The target is a NIPSNAP domain-containing protein from Pseudomonadota.

Target sequence: MLYEIRTYTFKPLRGADWLALYRSEGLPLQKEFLGELTGFFTTEIGEISQIVHIWAYESLDDRIERRDRMAADSRWQEFGRKVKALDILVSMESRIMRPTEFSPLQ

Starting minibinder sequence: SDLTPEERFRAGRRKFSLALEVAFREQGVTLEELRRQMEADPDAVFRFYYRKVLERARVDPDAREGLRLLSSEAAERDVFLRLVRSFFTL

Structure prediction before any mutation:
Amino acid sequence: MLYEIRTYTFKPLRGADWLALYRSEGLPLQKEFLGELTGFFTTEIGEISQIVHIWAYESLDDRIERRDRMAADSRWQEFGRKVKALDILVSMESRIMRPTEFSPLQ
Amino acid sequence: SDLTPEERFRAGRRKFSLALEVAFREQGVTLEELRRQMEADPDAVFRFYYRKVLERARVDPDAREGLRLLSSEAAERDVFLRLVRSFFTL
């Protein structure tokens, strides 16, 4: 599998607003199009305005196809408009990684 | 003969994803580096990968199905940019 580790940074004190909107309107659609969420973390100690979430794909082409279908969905586009209207995202970073042979995730 | 944008993306995207996989796995290109390159000059990024696609299409006839060329370079550019920008969306 390929794993995508996504790191979002929010304006100070705005992480809860993201999580509320994401839980209700973003996550169900991501599960529908992308499959199971591998992990989702808030930062307890460190850069506390950051979250990390992890998705698994069979291949880069699998990721492209799934995310393209999601991007074309009007419900996802509406979620995107709401995120833009909140104006709370500072940055989004992504890494696409392969497990080593000793990783529990394969 | 007139493909919708979605049909063009499906038909044309695989050749670019294959070229990007080579860059990621074999040449050590990272998503952060790709993002910076796209911010600086997206047309230069397109030309670099399109050249790789054209060279591969000339030398590997068995990859032809995955290397389907579209009717124009403008269509190819639109497919490539849509593909790469998809790495940097929500």

Every structure and every effect on binding described here comes from computation, not from experiment.

Trial 1. Could L31F cost the binder some of its grip on the target?

Result: Yes, the predicted grip loosens. Binder L31, in helix 2, rests against the target's strand residues S94 and I96. Phenylalanine reaches the same pair, so these contacts do not explain the loss. The starting design remains the current lead.

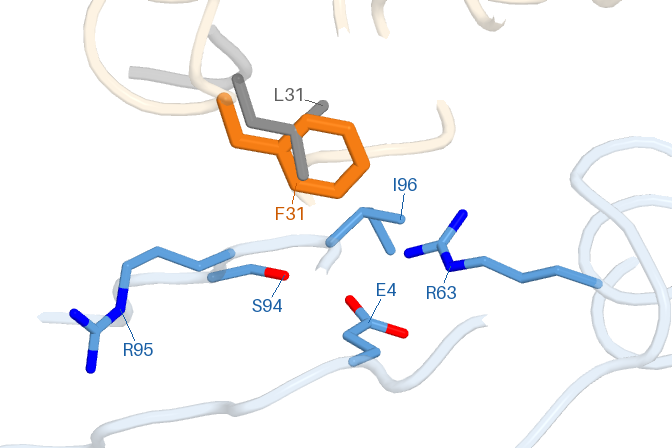
L31F, with the old side chain in gray, the new one in orange, and target residues including S94 and I96 in blue. Each close-up shows one of several predicted models, with close polar atoms joined by dashes; the text counts only contacts that most of the models share.

Trial 2. Is S86E a gain, a loss or neutral for binding?

Result: A large predicted loss. Binder S86, in helix 5, only grazes target R63 and R67. Glutamate might seem a natural partner for arginines, but the variant cannot be placed reliably on the target. The site may lack room for a longer side chain.

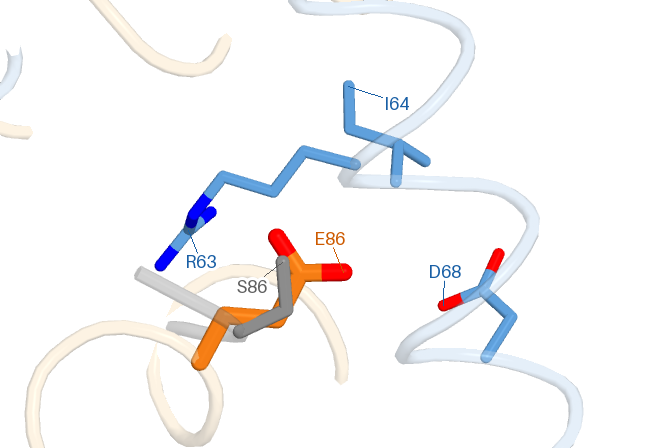
S86E beside target R63, I64 and D68.

Trial 3. Would R13M hurt the binder's grip?

Result: Yes, it is expected to weaken binding. Binder R13, in helix 1, forms a salt bridge with target D61 and lies against I64. The variant's binding mode is uncertain, but methionine has no charge to offer D61, which is a plausible cause.

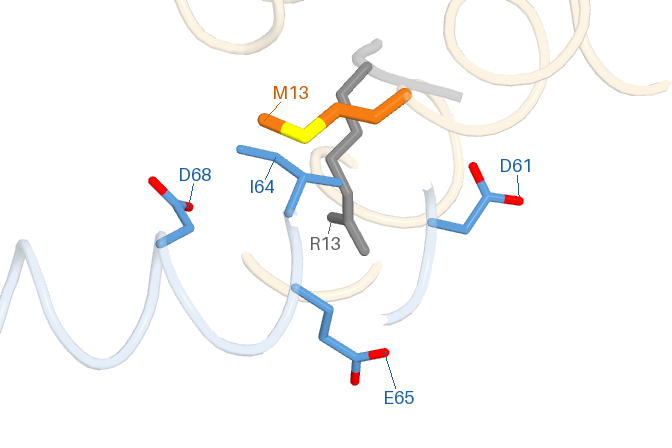
R13M with target D61, I64, E65 and D68.

Trial 4. What effect does R13N/S86F have on binding?

Result: Strongly unfavourable, as predicted binding suffers badly. Asparagine cannot reproduce the salt bridge from binder R13 to target D61, and phenylalanine replaces a small serine near target R63 and R67. No dependable model of the complex emerges, and the two substitutions cannot be judged separately.

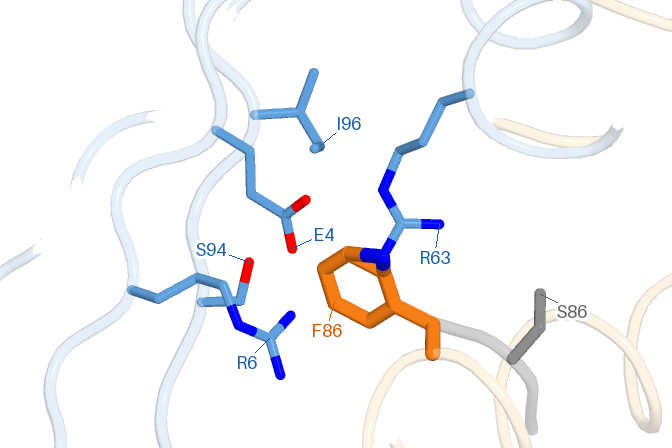
S86F among target R6, R63, S94 and I96.

Trial 5. Could R25F loosen the binder's hold on the target?

Result: No, the modelled hold tightens. Binder R25, in helix 1, puts a positive charge close to target R98. Phenylalanine makes no lasting contact of its own, so the benefit probably comes from relieving that repulsion. Binder E21 now forms a salt bridge with R98, and binder S86 hydrogen-bonds to target R63, although binder F9 loses its packing and R14 its bridge to target D61. This variant becomes the current lead.

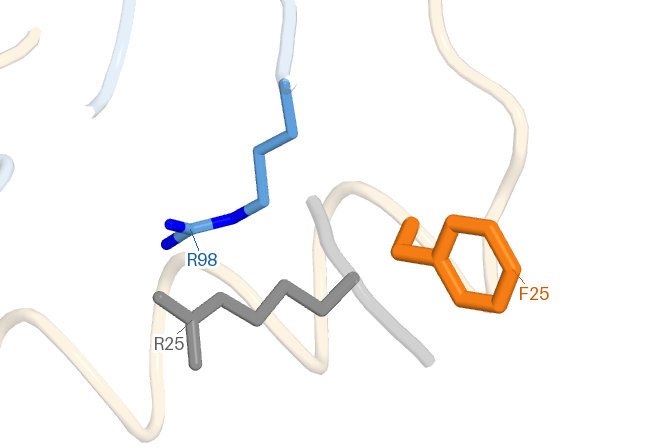
R25F near target R98.

Trial 6. Does S17T/S71G count as a gain, a loss or neutral?

Result: A predicted gain. At binder position 17, in helix 1, threonine brushes target L60, D61 and I64 as lightly as serine does. Binder loop position 71 has no consistent target contact before or after. The contacts offer no clear explanation, and neither substitution can be credited alone. Both join the current lead.

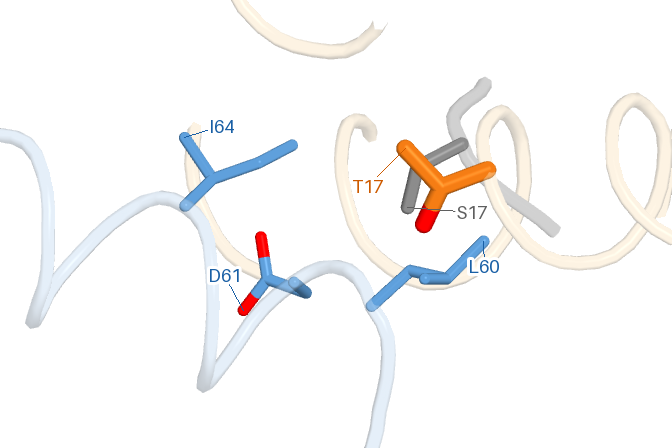
S17T with target L60, D61 and I64.

Trial 7. Would R14N/L90D weaken the binder's grip?

Result: Yes, computed binding is weaker. L90, the binder's last residue, nestles among target Y8, W76, F79, V83 and M92. Aspartate hydrogen-bonds to Y8 but packs against only Y8 and W76, and its charge probably suits this hydrophobic pocket poorly. Binder R14, which bridges to target D61 again in the current lead, trades that salt bridge for a backbone hydrogen bond on becoming asparagine. Either change could contribute.

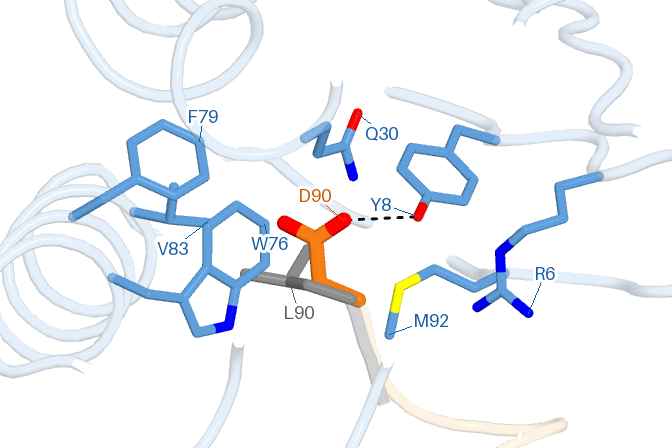
L90D among target Y8, W76, F79, V83 and M92.

Trial 8. How does R14K/L90W affect binding?

Result: Unfavourably, with predicted binding reduced. Lysine at binder position 14 still touches target D61, but forms no salt bridge despite its charge. Tryptophan at position 90 keeps most of leucine's partners, exchanging target V83 for G80. The larger ring may fit the pocket less well, though its effect cannot be separated from that of the lost bridge.

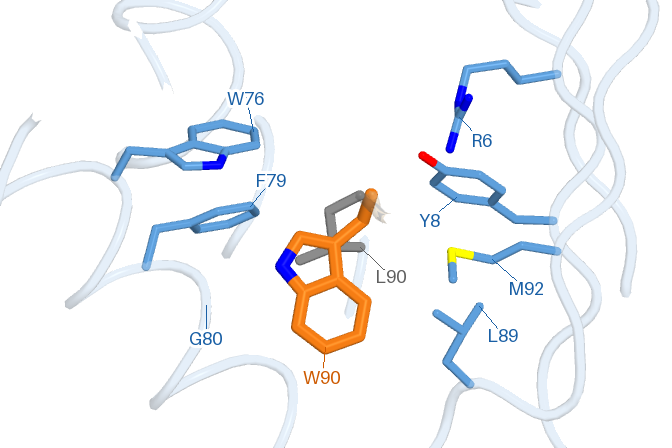
L90W with target Y8, W76, F79, G80 and M92.

Trial 9. Could F87N cost the binder some of its grip?

Result: Yes, the predicted grip loosens greatly. Binder F87, in helix 5, presses against target R63 and I96 and makes a backbone hydrogen bond with R6. With asparagine, no trustworthy bound arrangement is found. A small polar amide probably cannot replace the ring's broad nonpolar surface.

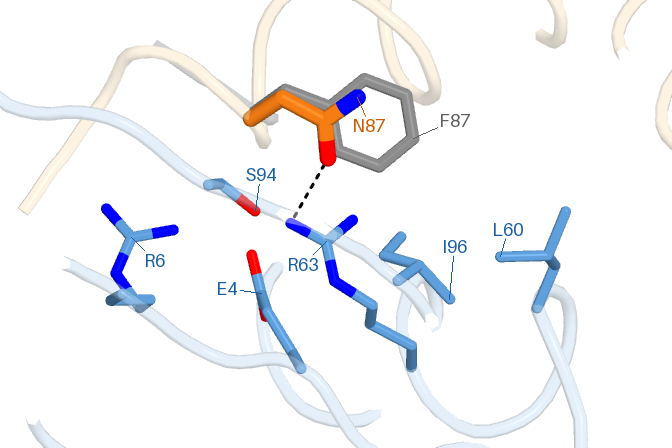
F87N beside target R6, L60, R63 and I96.

Trial 10. Is L18D a gain, a loss or neutral for binding?

Result: A gain, according to the prediction. Binder L18, in helix 1, only skims target R98, and aspartate has no persistent target contact. Elsewhere, binder R14 gains packing against target S59. A negative charge in the neighbourhood of R98 may help at a distance, but it forms no salt bridge in the model. L18D is carried into the current lead.

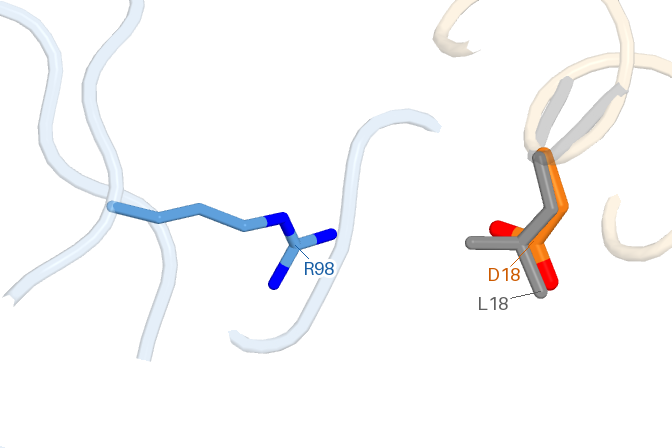
L18D near target R98.

Trial 11. Would T17I/L90P hurt the binder's hold on the target?

Result: Yes, it is predicted to weaken binding. Isoleucine at binder position 17 makes fuller contact with target L60 and D61. Proline at position 90 keeps the backbone hydrogen bond to target R67 and the contact with M92, but gives up Y8, W18, W76, F79 and V83. The vacated pocket is a likely cause, although neither substitution is tested alone.

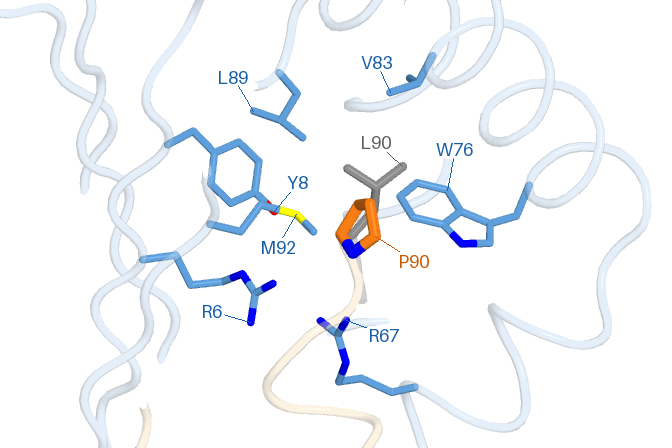
L90P with target Y8, R67, W76, V83 and M92.

Trial 12. What is the effect of F87Y/F88Y on binding?

Result: Very unfavourable, with a steep fall in modelled binding. Binder Y87 still lies against target R63 and I96, and Y88, like F88, makes only glancing contact with target M92. Binder R13 loses a salt bridge to target E65. The added hydroxyls may be hard to accommodate, but the contacts do not explain so large a loss.

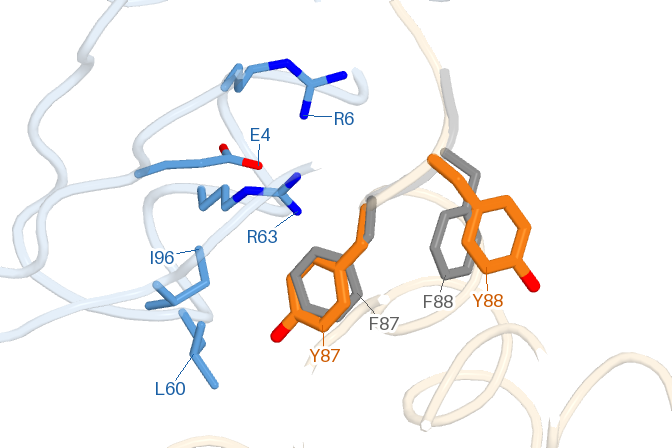
F87Y/F88Y beside target R6, L60, R63 and I96.

Trial 13. Could E6A take away some of the binder's grip?

Result: No, the predicted grip stays about as before. Binder position 6, in helix 1, makes no sustained target contact as glutamate or alanine, which probably explains the tolerance. The current lead keeps E6.

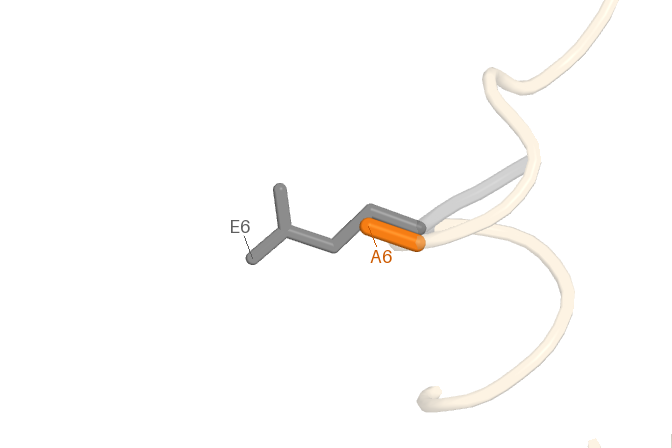
E6A, with no target residue close enough to be drawn.

Trial 14. Does F87R amount to a gain, a loss or no change?

Result: A large computed loss. Arginine at binder position 87 touches target S94 and hydrogen-bonds to it, but abandons phenylalanine's packing against R63 and I96. The new polar bonds apparently cannot compensate. Together with F87N, this suggests that the position needs a nonpolar ring.

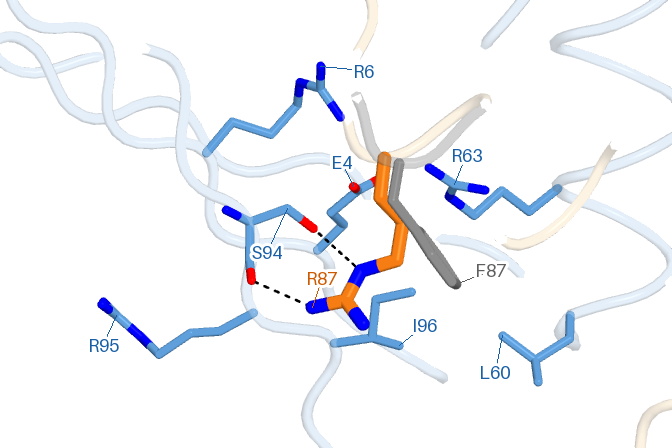
F87R among target R63, S94, R95 and I96.

Trial 15. Would T89S hurt the binder's grip?

Result: No, binding is expected to hold roughly steady. Binder T89, in the terminal loop, makes a backbone hydrogen bond with target R6 and another hydrogen bond with R67. Serine keeps only the first, suggesting that the bond to R67 is dispensable here. The current lead retains T89.

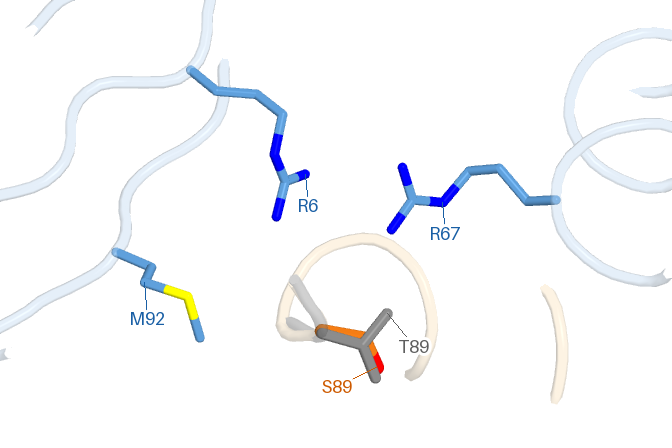
T89S with target R6, R67 and M92.

Trial 16. How does Y50R affect binding?

Result: The effect is neutral, with predicted binding essentially unaltered. Binder position 50 lies in helix 3, where neither tyrosine nor arginine engages the target consistently. The substitution is not kept.

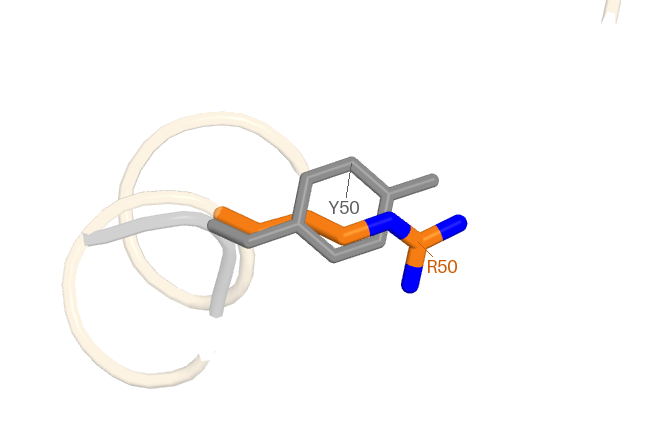
Y50R, with no target residue near enough to appear.

The best design overall is the lead from trial 10. It carries S17T/L18D/R25F/S71G, has a confidently modelled interface, and is predicted to bind far better than the starting design.

Final sequence: SDLTPEERFRAGRRKFTDALEVAFFEQGVTLEELRRQMEADPDAVFRFYYRKVLERARVDPDAREGLRLLGSEAAERDVFLRLVRSFFTL

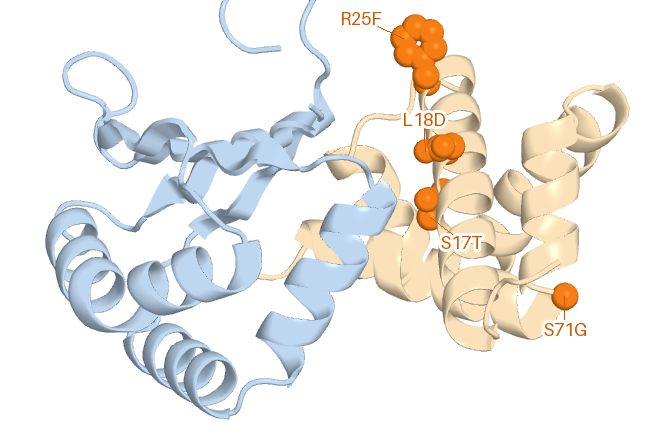
The whole final complex, with the target in pale blue, the binder in pale orange and the side chains that differ from the start as orange spheres.

Against this target, the predictions favour two hydrophobic anchors near the binder's C terminus: phenylalanine at 87 against target R63 and I96, and leucine at 90 in the pocket of target Y8, W18, W76, F79, V83 and M92. Polar or charged replacements at 87 are best avoided. Aspartate, tryptophan and proline at 90 all appear in poorer variants, though always alongside another substitution. Binder L31 and L83 add nonpolar packing, while position 86 seems to need a small side chain such as serine, which hydrogen-bonds to target R63.

Around these anchors, the predictions favour complementary charge. Binder R13 pairs with target D61 and E65, binder R82 with target D68, and binder E21 with target R98. On the stretch of helix 1 near R98, the preferred designs avoid positive charge and carry neutral or acidic side chains, even at positions that make no direct contact.